# A nanobody interface with a bacterial polyvalent protein-associated domain

The target was a bacterial protein annotated as containing a large polyvalent protein-associated domain, and the sequence used may represent only one domain of it.

Target sequence: MDEDIFGKKDNSFNYQMLSRLKQDCNYFLGNGNRSERSLWAGSVDGQIAEMKSLWEQFSEDEKPEWLTYEEILDYEKKMKQDELKEEDK

Starting nanobody (VHH), numbered sequentially along the chain: QVQLVESGGGLVQAGGSLRLSCAASGSTSRIRVMGWYRQAPGKERELVAAIDLRYGLTYYADSVKGRFTISRDNAKNTVYLQMNSLKPEDTAVYYCAARELLSRRYYWGQGTQVTVSS

Modelled complex:
């Protein structure tokens, strides 16, 4: 399957997408109060999967300086953190 | 299952305009990106424009920047390609394409012919 939509020949669209996906994650973890409706993908699992897929499409020399794969995994861990596991009730 | 139906193709003189439409129907809730490809006879299919349906981010091939505009109407599950200042080299079959969340699966329309005469 040829993946010319968001193709590797023009990274500018893909950098913009990845940046916005990251911003959604920051909002989710902060002022968004962990609301999945604010995420591009509509779910934590979908958001993280898309970020991983998009990040992996960049060649090694073109990975964004502002987002490492390890940071994506950190977002995954934080966003999947179960609010119910820590409860004063 | 998603079906894509294109419309708006035709014959136009150089310098003219056309507007293509692509309506998506079926199980559309997971569609996240839509766009237009074109293929001229004897040429490889090329991406012309794309739009992300949630953020509205757009992509244009260099050959069409400033002349073509992709837009969306999410209420109608429809994307449009406004093609201005058409040139004979824009002659091609234009295909609508859509991609689902978490999938490498693309849905394709049947294509609509655009012919630009000098």
């Amino acid at each position: 399957m040829d993946e010319d939509i968001f193709g590797k020949k023009d990274n500018s669209f893909n950098y913009q997408m990845l940046s916005r996906l990251k911003q959604d994650c920051n909002y989710f973890l902060g002022n968004g109060n962990r609301s999945e409706r604010s995420l591009w993908a509509g779910s934590v699992d979908g958001q993280i999967a898309e970020m991983k897929s998009l990040w992996e499409q960049f060649s090694e020399d073109e990975k964004p300086e502002w987002l490492t794969y390890e940071e994506i995994l950190d977002y995954e861990k934080k966003m999947k953190q179960d609010e119910l596991k820590e409860e004063d009730k | 299952q998603v079906q894509l139906v294109e419309s708006g193709g035709g014959l136009v003189q150089a310098g003219g305009s056309l507007r293509l439409s692509c309506a998506a129907s079926g199980s559309t809730s997971r569609i996240r990106v839509m766009g237009w490809y074109r293929q001229a006879p004897g040429k490889e299919r090329e991406l012309v424009a794309a739009i992300d349906l949630r953020y509205g981010l757009t992509y244009y091939a260099d050959s069409v920047k400033g002349r073509f505009t992709i837009s969306r109407d999410n209420a109608k599950n429809t994307v449009y390609l406004q093609m201005n200042s058409l040139k004979p080299e824009d002659t091609a079959v234009y295909y609508c394409a859509a991609r689902e969340l978490l999938s490498r699966r693309y849905y394709w329309g049947q294509g609509t012919q655009v012919t630009v005469s000098s």

The site on the target combined helices and loops. One helix presented Phe13, Gln16, Met17, Arg20, Leu21 and Asp24, and another Gly46, Ala49 and Glu50. The loops contributed an N-terminal stretch containing Ile5, Phe6 and Asp10, and a segment containing Leu39, Trp40 and Ala41. All structures and effects were computed rather than measured, each outcome coming from a comparison of predicted interfaces.

## CDR2 and the neighbouring loops

The first step, Tyr59→Ala in the binder's CDR2, came out ahead in the prediction and became the best design so far. Tyrosine had lain against the target's Asp10 and Phe13, whereas alanine touched only Phe13. The aromatic ring was apparently dispensable and may have crowded this spot.

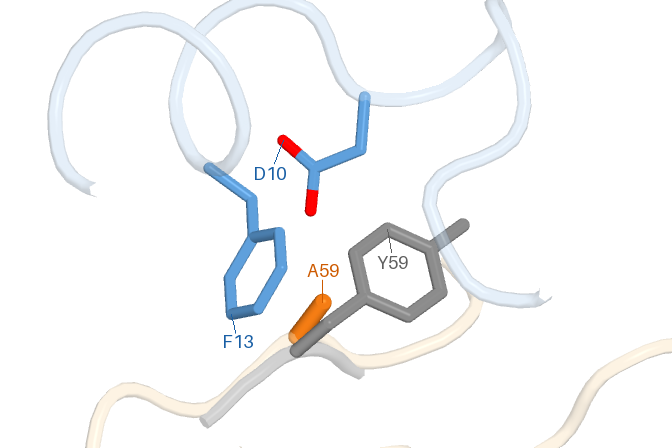
Tyr59→Ala beside target Asp10 and Phe13, with the old side chain in gray, the new one in orange and target residues in blue. Throughout, dashed lines are the polar contacts of just the one model drawn; the discussion ignores those that don't recur across predictions.

Combining Ala59→Val with Leu102→Val in CDR3 left the prediction about level, and neither was retained. The valines kept the existing partners, target Phe13 for position 59 and Gly46 and Ala49 for position 102. A new salt bridge from binder Arg104 to target Asp4 brought no net advantage.

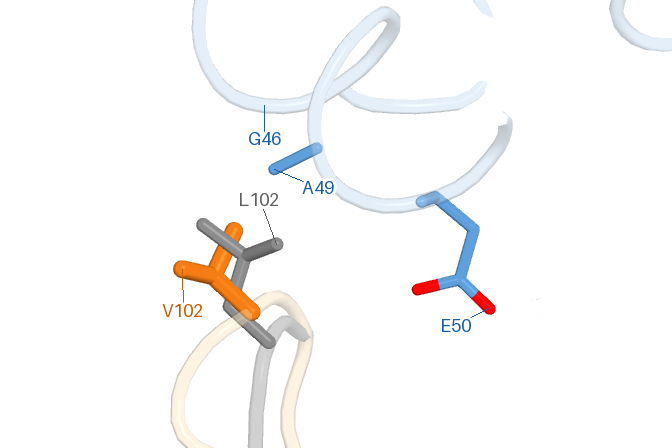
Leu102→Val with target Gly46, Ala49 and Glu50.

Tyr55→Phe with Ala59→Tyr, both in CDR2, fell behind and was dropped. Binder Tyr55 had rested against the target's Met17, Arg20, Leu21, Asp24 and Trp40, hydrogen-bonding to Asp24 and the Arg20 backbone. Phenylalanine lacks the hydroxyl for such bonds, but the variant could not be placed reliably, and this step did not separate that loss from the return of Tyr59.

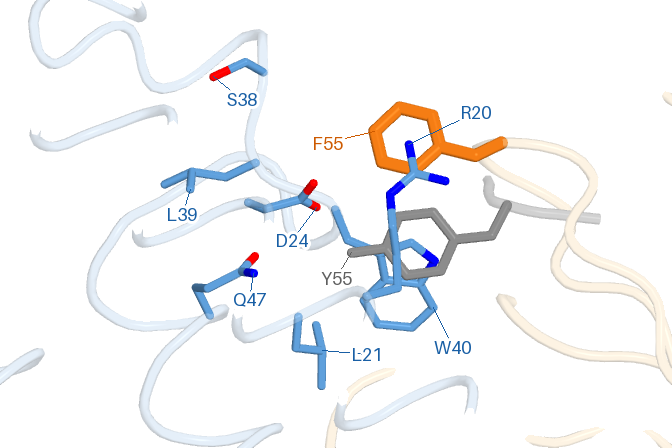
Tyr55→Phe among target Arg20, Leu21, Asp24 and Trp40.

Val33→Ile in CDR1, together with Leu102→Gly in CDR3, moved ahead, and both were carried forward. The larger side chain at 33 kept target Phe6 and exchanged Ile5 for Trp40. Glycine gave up the leucine's contacts with target Gly46 and Ala49, and binder Arg99 lost touch with Phe6. Better hydrophobic packing or a less constrained CDR3 could be responsible, since neither substitution was tried alone.

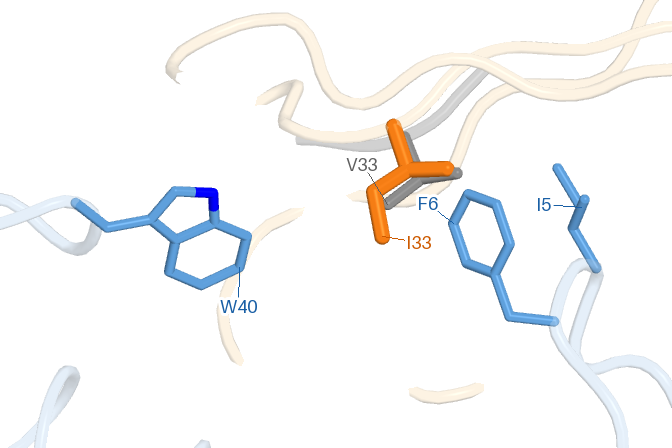
Val33→Ile near target Ile5, Phe6 and Trp40.

Ala59→Val, now by itself, made no appreciable difference, so alanine stayed. Valine reached the target's Asp10 as well as Phe13, suggesting that contact with Asp10 was in itself neither useful nor harmful.

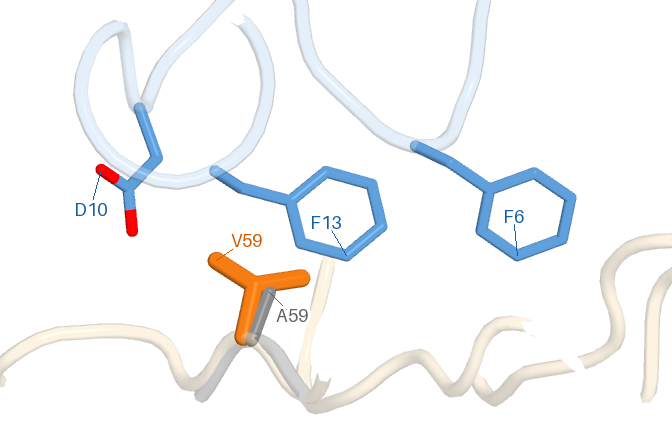
Ala59→Val with target Phe6, Asp10 and Phe13.

## The surface around target Trp40

Tyr55→Phe alone came out far behind the best design so far and was discarded. The ring still met target Arg20 and Trp40, but lost the hydrogen bonds and the packing with Met17, Leu21 and Asp24. Gains elsewhere, including a hydrogen bond from the binder's Gly102 backbone to target Glu50, did not compensate. Because only a hydroxyl had been removed, that group probably held the ring in place along the helix.

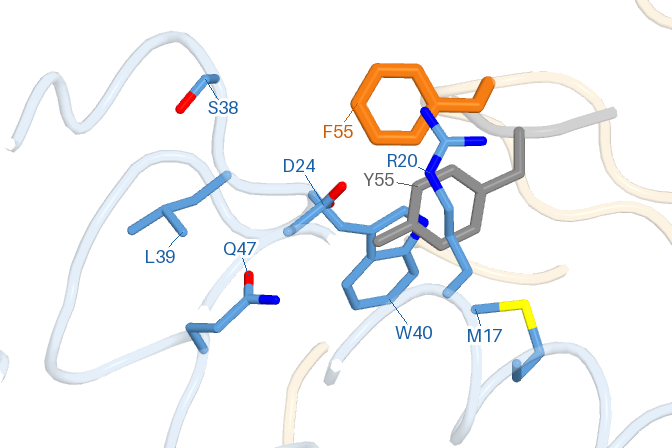
Tyr55→Phe with target Met17, Arg20, Asp24 and Trp40.

The next step paired Leu57→Gly in CDR2 with Leu101→Arg in CDR3; it trailed by a wide margin and was not kept. Leu57 had covered the target's Phe13, Gln16 and Met17, and Leu101 its Trp40 and Ala41. The variant had no dependable pose. Stripping a side chain from one largely nonpolar patch and bringing a charge to another could each have been costly.

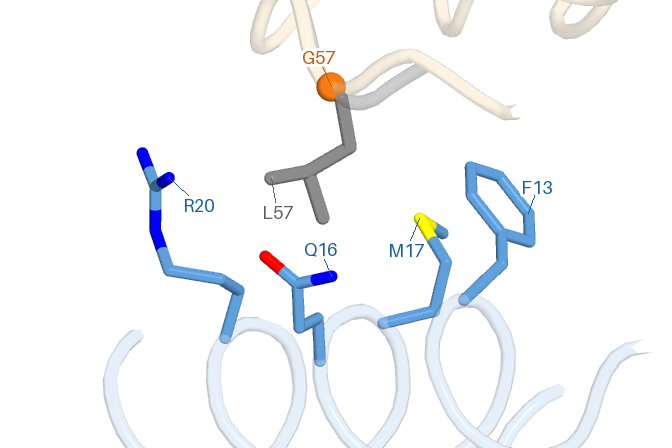
Leu57→Gly, laid onto the earlier design's pose, beside target Phe13, Gln16, Met17 and Arg20.

Gly35→Leu in CDR1 with Tyr55→Asp also landed far behind and was set aside. Gly35 had only grazed target Ile5, and leucine may not have fitted there. Aspartate removed the ring at 55 and would have brought a negative charge near target Asp24. With no trustworthy placement of the binder, both explanations remained conjectural.

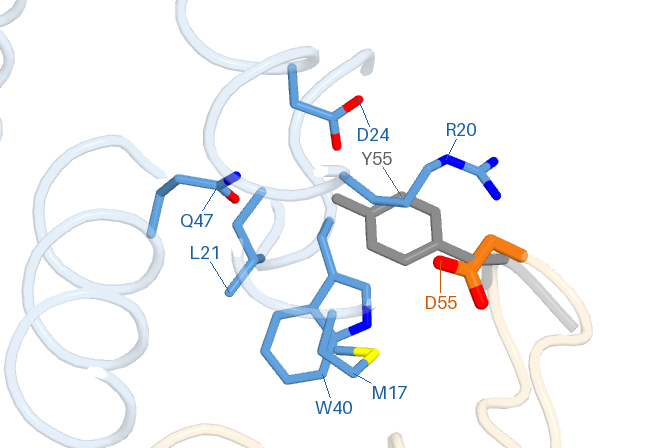
Tyr55→Asp, laid onto the earlier design's pose, among target Met17, Arg20, Leu21, Asp24 and Trp40.

Leu101→Pro in CDR3 put the design far ahead in the prediction, making it the best design so far. Proline preserved the contacts with target Trp40 and Ala41 and added Gly46. The binder's Gly102 backbone hydrogen-bonded to target Glu50 and its Arg32 settled against Ala41, while its Tyr106 left Glu3. Proline restricts the backbone, so it plausibly held CDR3 in a shape that matched this surface.

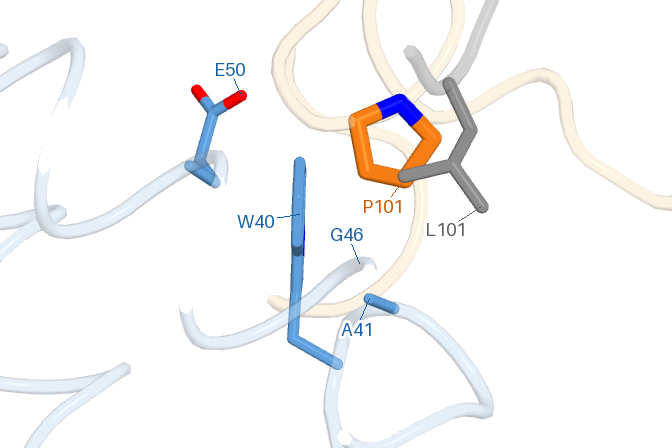
Leu101→Pro with target Trp40, Ala41, Gly46 and Glu50.

With Tyr55→Leu and Pro101→Val together, the design dropped far behind, and both were rejected. Leu55 retained only target Arg20 and Trp40, with no hydrogen bonds. Val101 met Trp40 and Gly46 but not Ala41, from which binder Arg32 also withdrew. Both loops thus lost contacts, and either could have contributed.

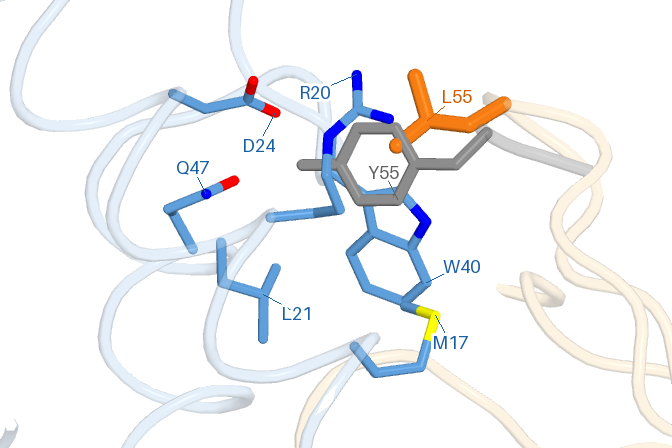
Tyr55→Leu among target Met17, Arg20, Leu21, Asp24 and Trp40.

Asp52→Gly in CDR2 came out far behind as well, and aspartate was retained. Its side chain had touched target Met17 and hydrogen-bonded to Trp40, presumably through the indole NH. Glycine scarcely reached Trp40 and the binder adopted a different pose, which suggested that Asp52 helped to orient the whole nanobody.

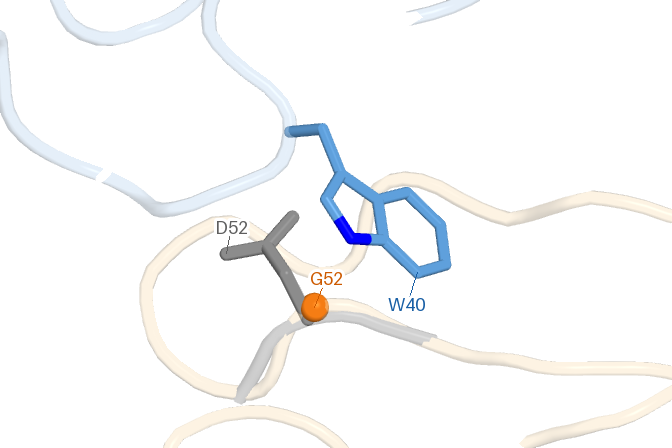
Asp52→Gly beside target Trp40, with the earlier binder laid onto the new pose.

## The acidic margins and the CDR2 contact patch

Ala97→Lys in CDR3 came out about even and was not adopted. Alanine had no persistent target partner, whereas lysine formed a salt bridge with target Glu3; meanwhile binder Tyr55 lost contact with Leu21. An ion pair on a possibly mobile, solvent-exposed terminus may have been worth little.

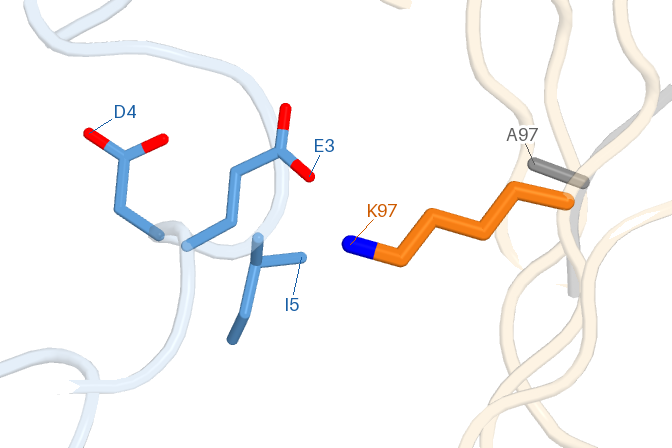
Ala97→Lys near target Glu3, Asp4 and Ile5.

The prediction was similarly indifferent to Ala59→Asn in CDR2, and alanine again remained. Asparagine touched target Phe13 just as alanine had, so this position seemed to accept modest side chains whether polar or nonpolar.

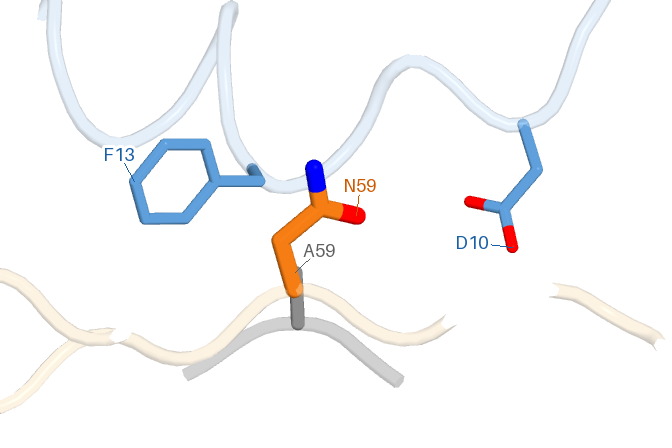
Ala59→Asn beside target Asp10 and Phe13.

Arg54→Met with Leu57→Trp, both in CDR2, finished far behind and was abandoned. Methionine stayed against target Trp40 but could not reproduce arginine's hydrogen bonds to the backbone of Arg37, Leu39 and Trp40. Tryptophan kept the leucine's partners and extended to target Arg20, while binder Tyr55 lost Leu21. The bulky indole may have disturbed the loop, although the loss of charge at 54 could also have mattered.

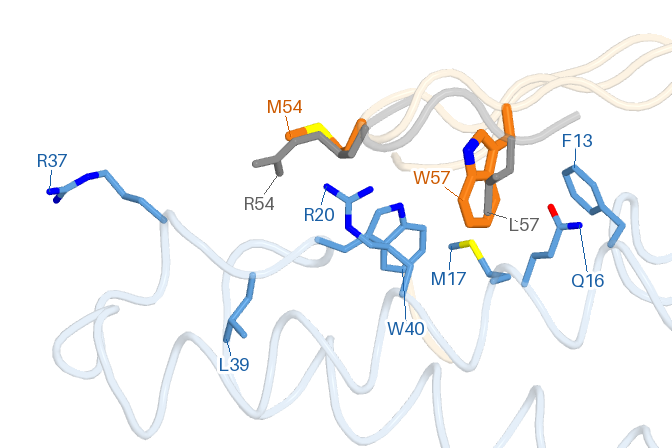
Leu57→Trp and Arg54→Met with target Phe13, Gln16, Met17, Arg20, Arg37, Leu39 and Trp40.

Glu100→Asn in CDR3 produced a near tie and was not taken forward. Both residues only brushed target Glu50, so there was probably little repulsion to relieve. Binder Tyr106 regained contact with target Glu3 without evident benefit.

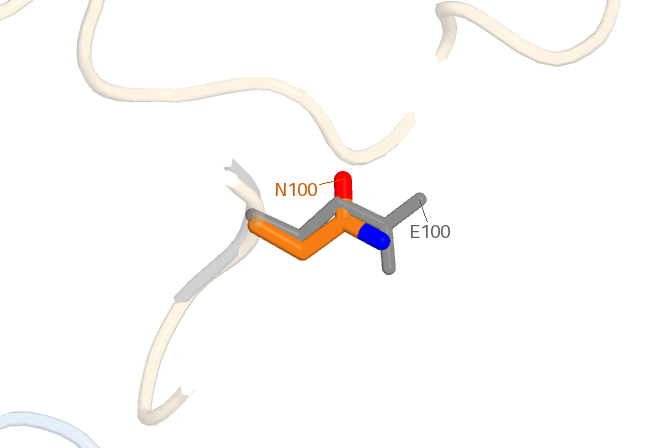
Glu100→Asn, with no target residue close enough to be drawn.

Tested alone, Tyr55→Leu came out behind, and tyrosine stayed. Leucine again reached only target Arg20 and Trp40, and binder Arg32 lost its packing on Ala41 even with Pro101 present. As with phenylalanine, hydrophobic bulk seemed unable to replace a hydrogen-bonding ring. The deficit was smaller than with Val101 included, implying that proline was preferable there.

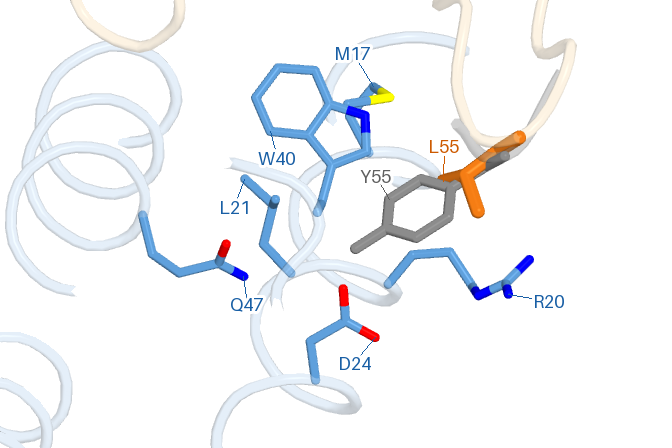
Tyr55→Leu with target Met17, Arg20, Leu21, Asp24 and Trp40.

Arg54→Lys in CDR2 was neither ahead nor behind, leaving the best design so far unchanged. Lysine kept the positive charge and the packing on target Trp40 but made none of arginine's hydrogen bonds to the target backbone. Those bonds therefore appeared dispensable, unless new contacts from binder Tyr37 to target Phe6 and from Ala59 to Asp10 offset their loss. Binder Tyr55 again lost Leu21, seemingly at little cost.

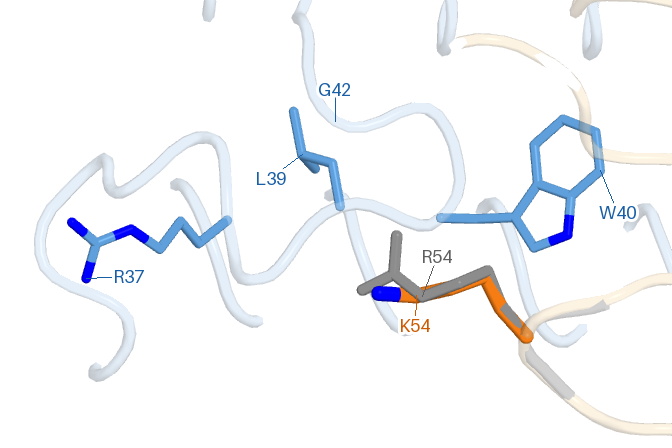
Arg54→Lys beside target Arg37, Leu39, Trp40 and Gly42.

## The resulting interface

The best design overall carried Val33→Ile, Tyr59→Ala, Leu101→Pro and Leu102→Gly. It came out far ahead of the starting nanobody, with a confidently predicted interface.

Final sequence: QVQLVESGGGLVQAGGSLRLSCAASGSTSRIRIMGWYRQAPGKERELVAAIDLRYGLTAYADSVKGRFTISRDNAKNTVYLQMNSLKPEDTAVYYCAAREPGSRRYYWGQGTQVTVSS

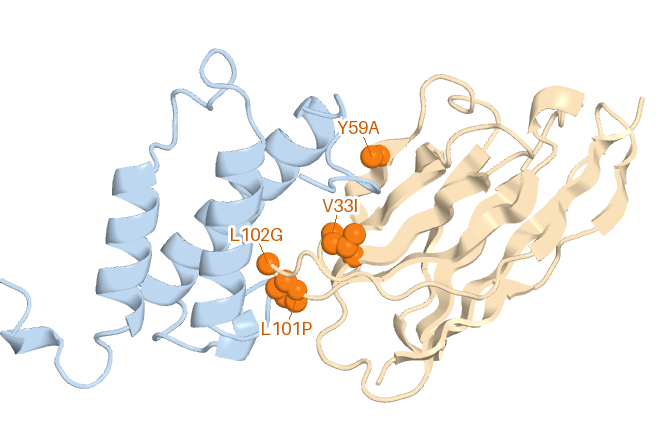
The whole final complex, with the target in pale blue, the binder in pale orange and side chains differing from the start as orange spheres.

The predictions favored a binder that surrounded target Trp40 and reached along the helix from Phe13 to Asp24. The clearest requirements were tyrosine at binder position 55, with its hydroxyl available to Asp24 and the Arg20 backbone, and Asp52 as a hydrogen-bond partner for Trp40. Compact, rigid proline was preferred at 101, against Trp40, Ala41 and Gly46. Position 59 suited a small or moderate side chain, and 54 accepted either arginine or lysine. Ile33 and Gly102 were supported as a pair, and leucine at 57 was the safest choice, although its replacements were never tested alone.

Other binder contacts were never varied: Arg32 with Trp40 and Ala41, framework Leu47 with Ile5 and Phe6, and the salt bridge from Arg99 to Glu50. The predictions argued against removing the hydroxyl at 55, truncating 52 or restoring tyrosine at 59, and additional salt bridges to the target's acidic N-terminus offered no predicted gain.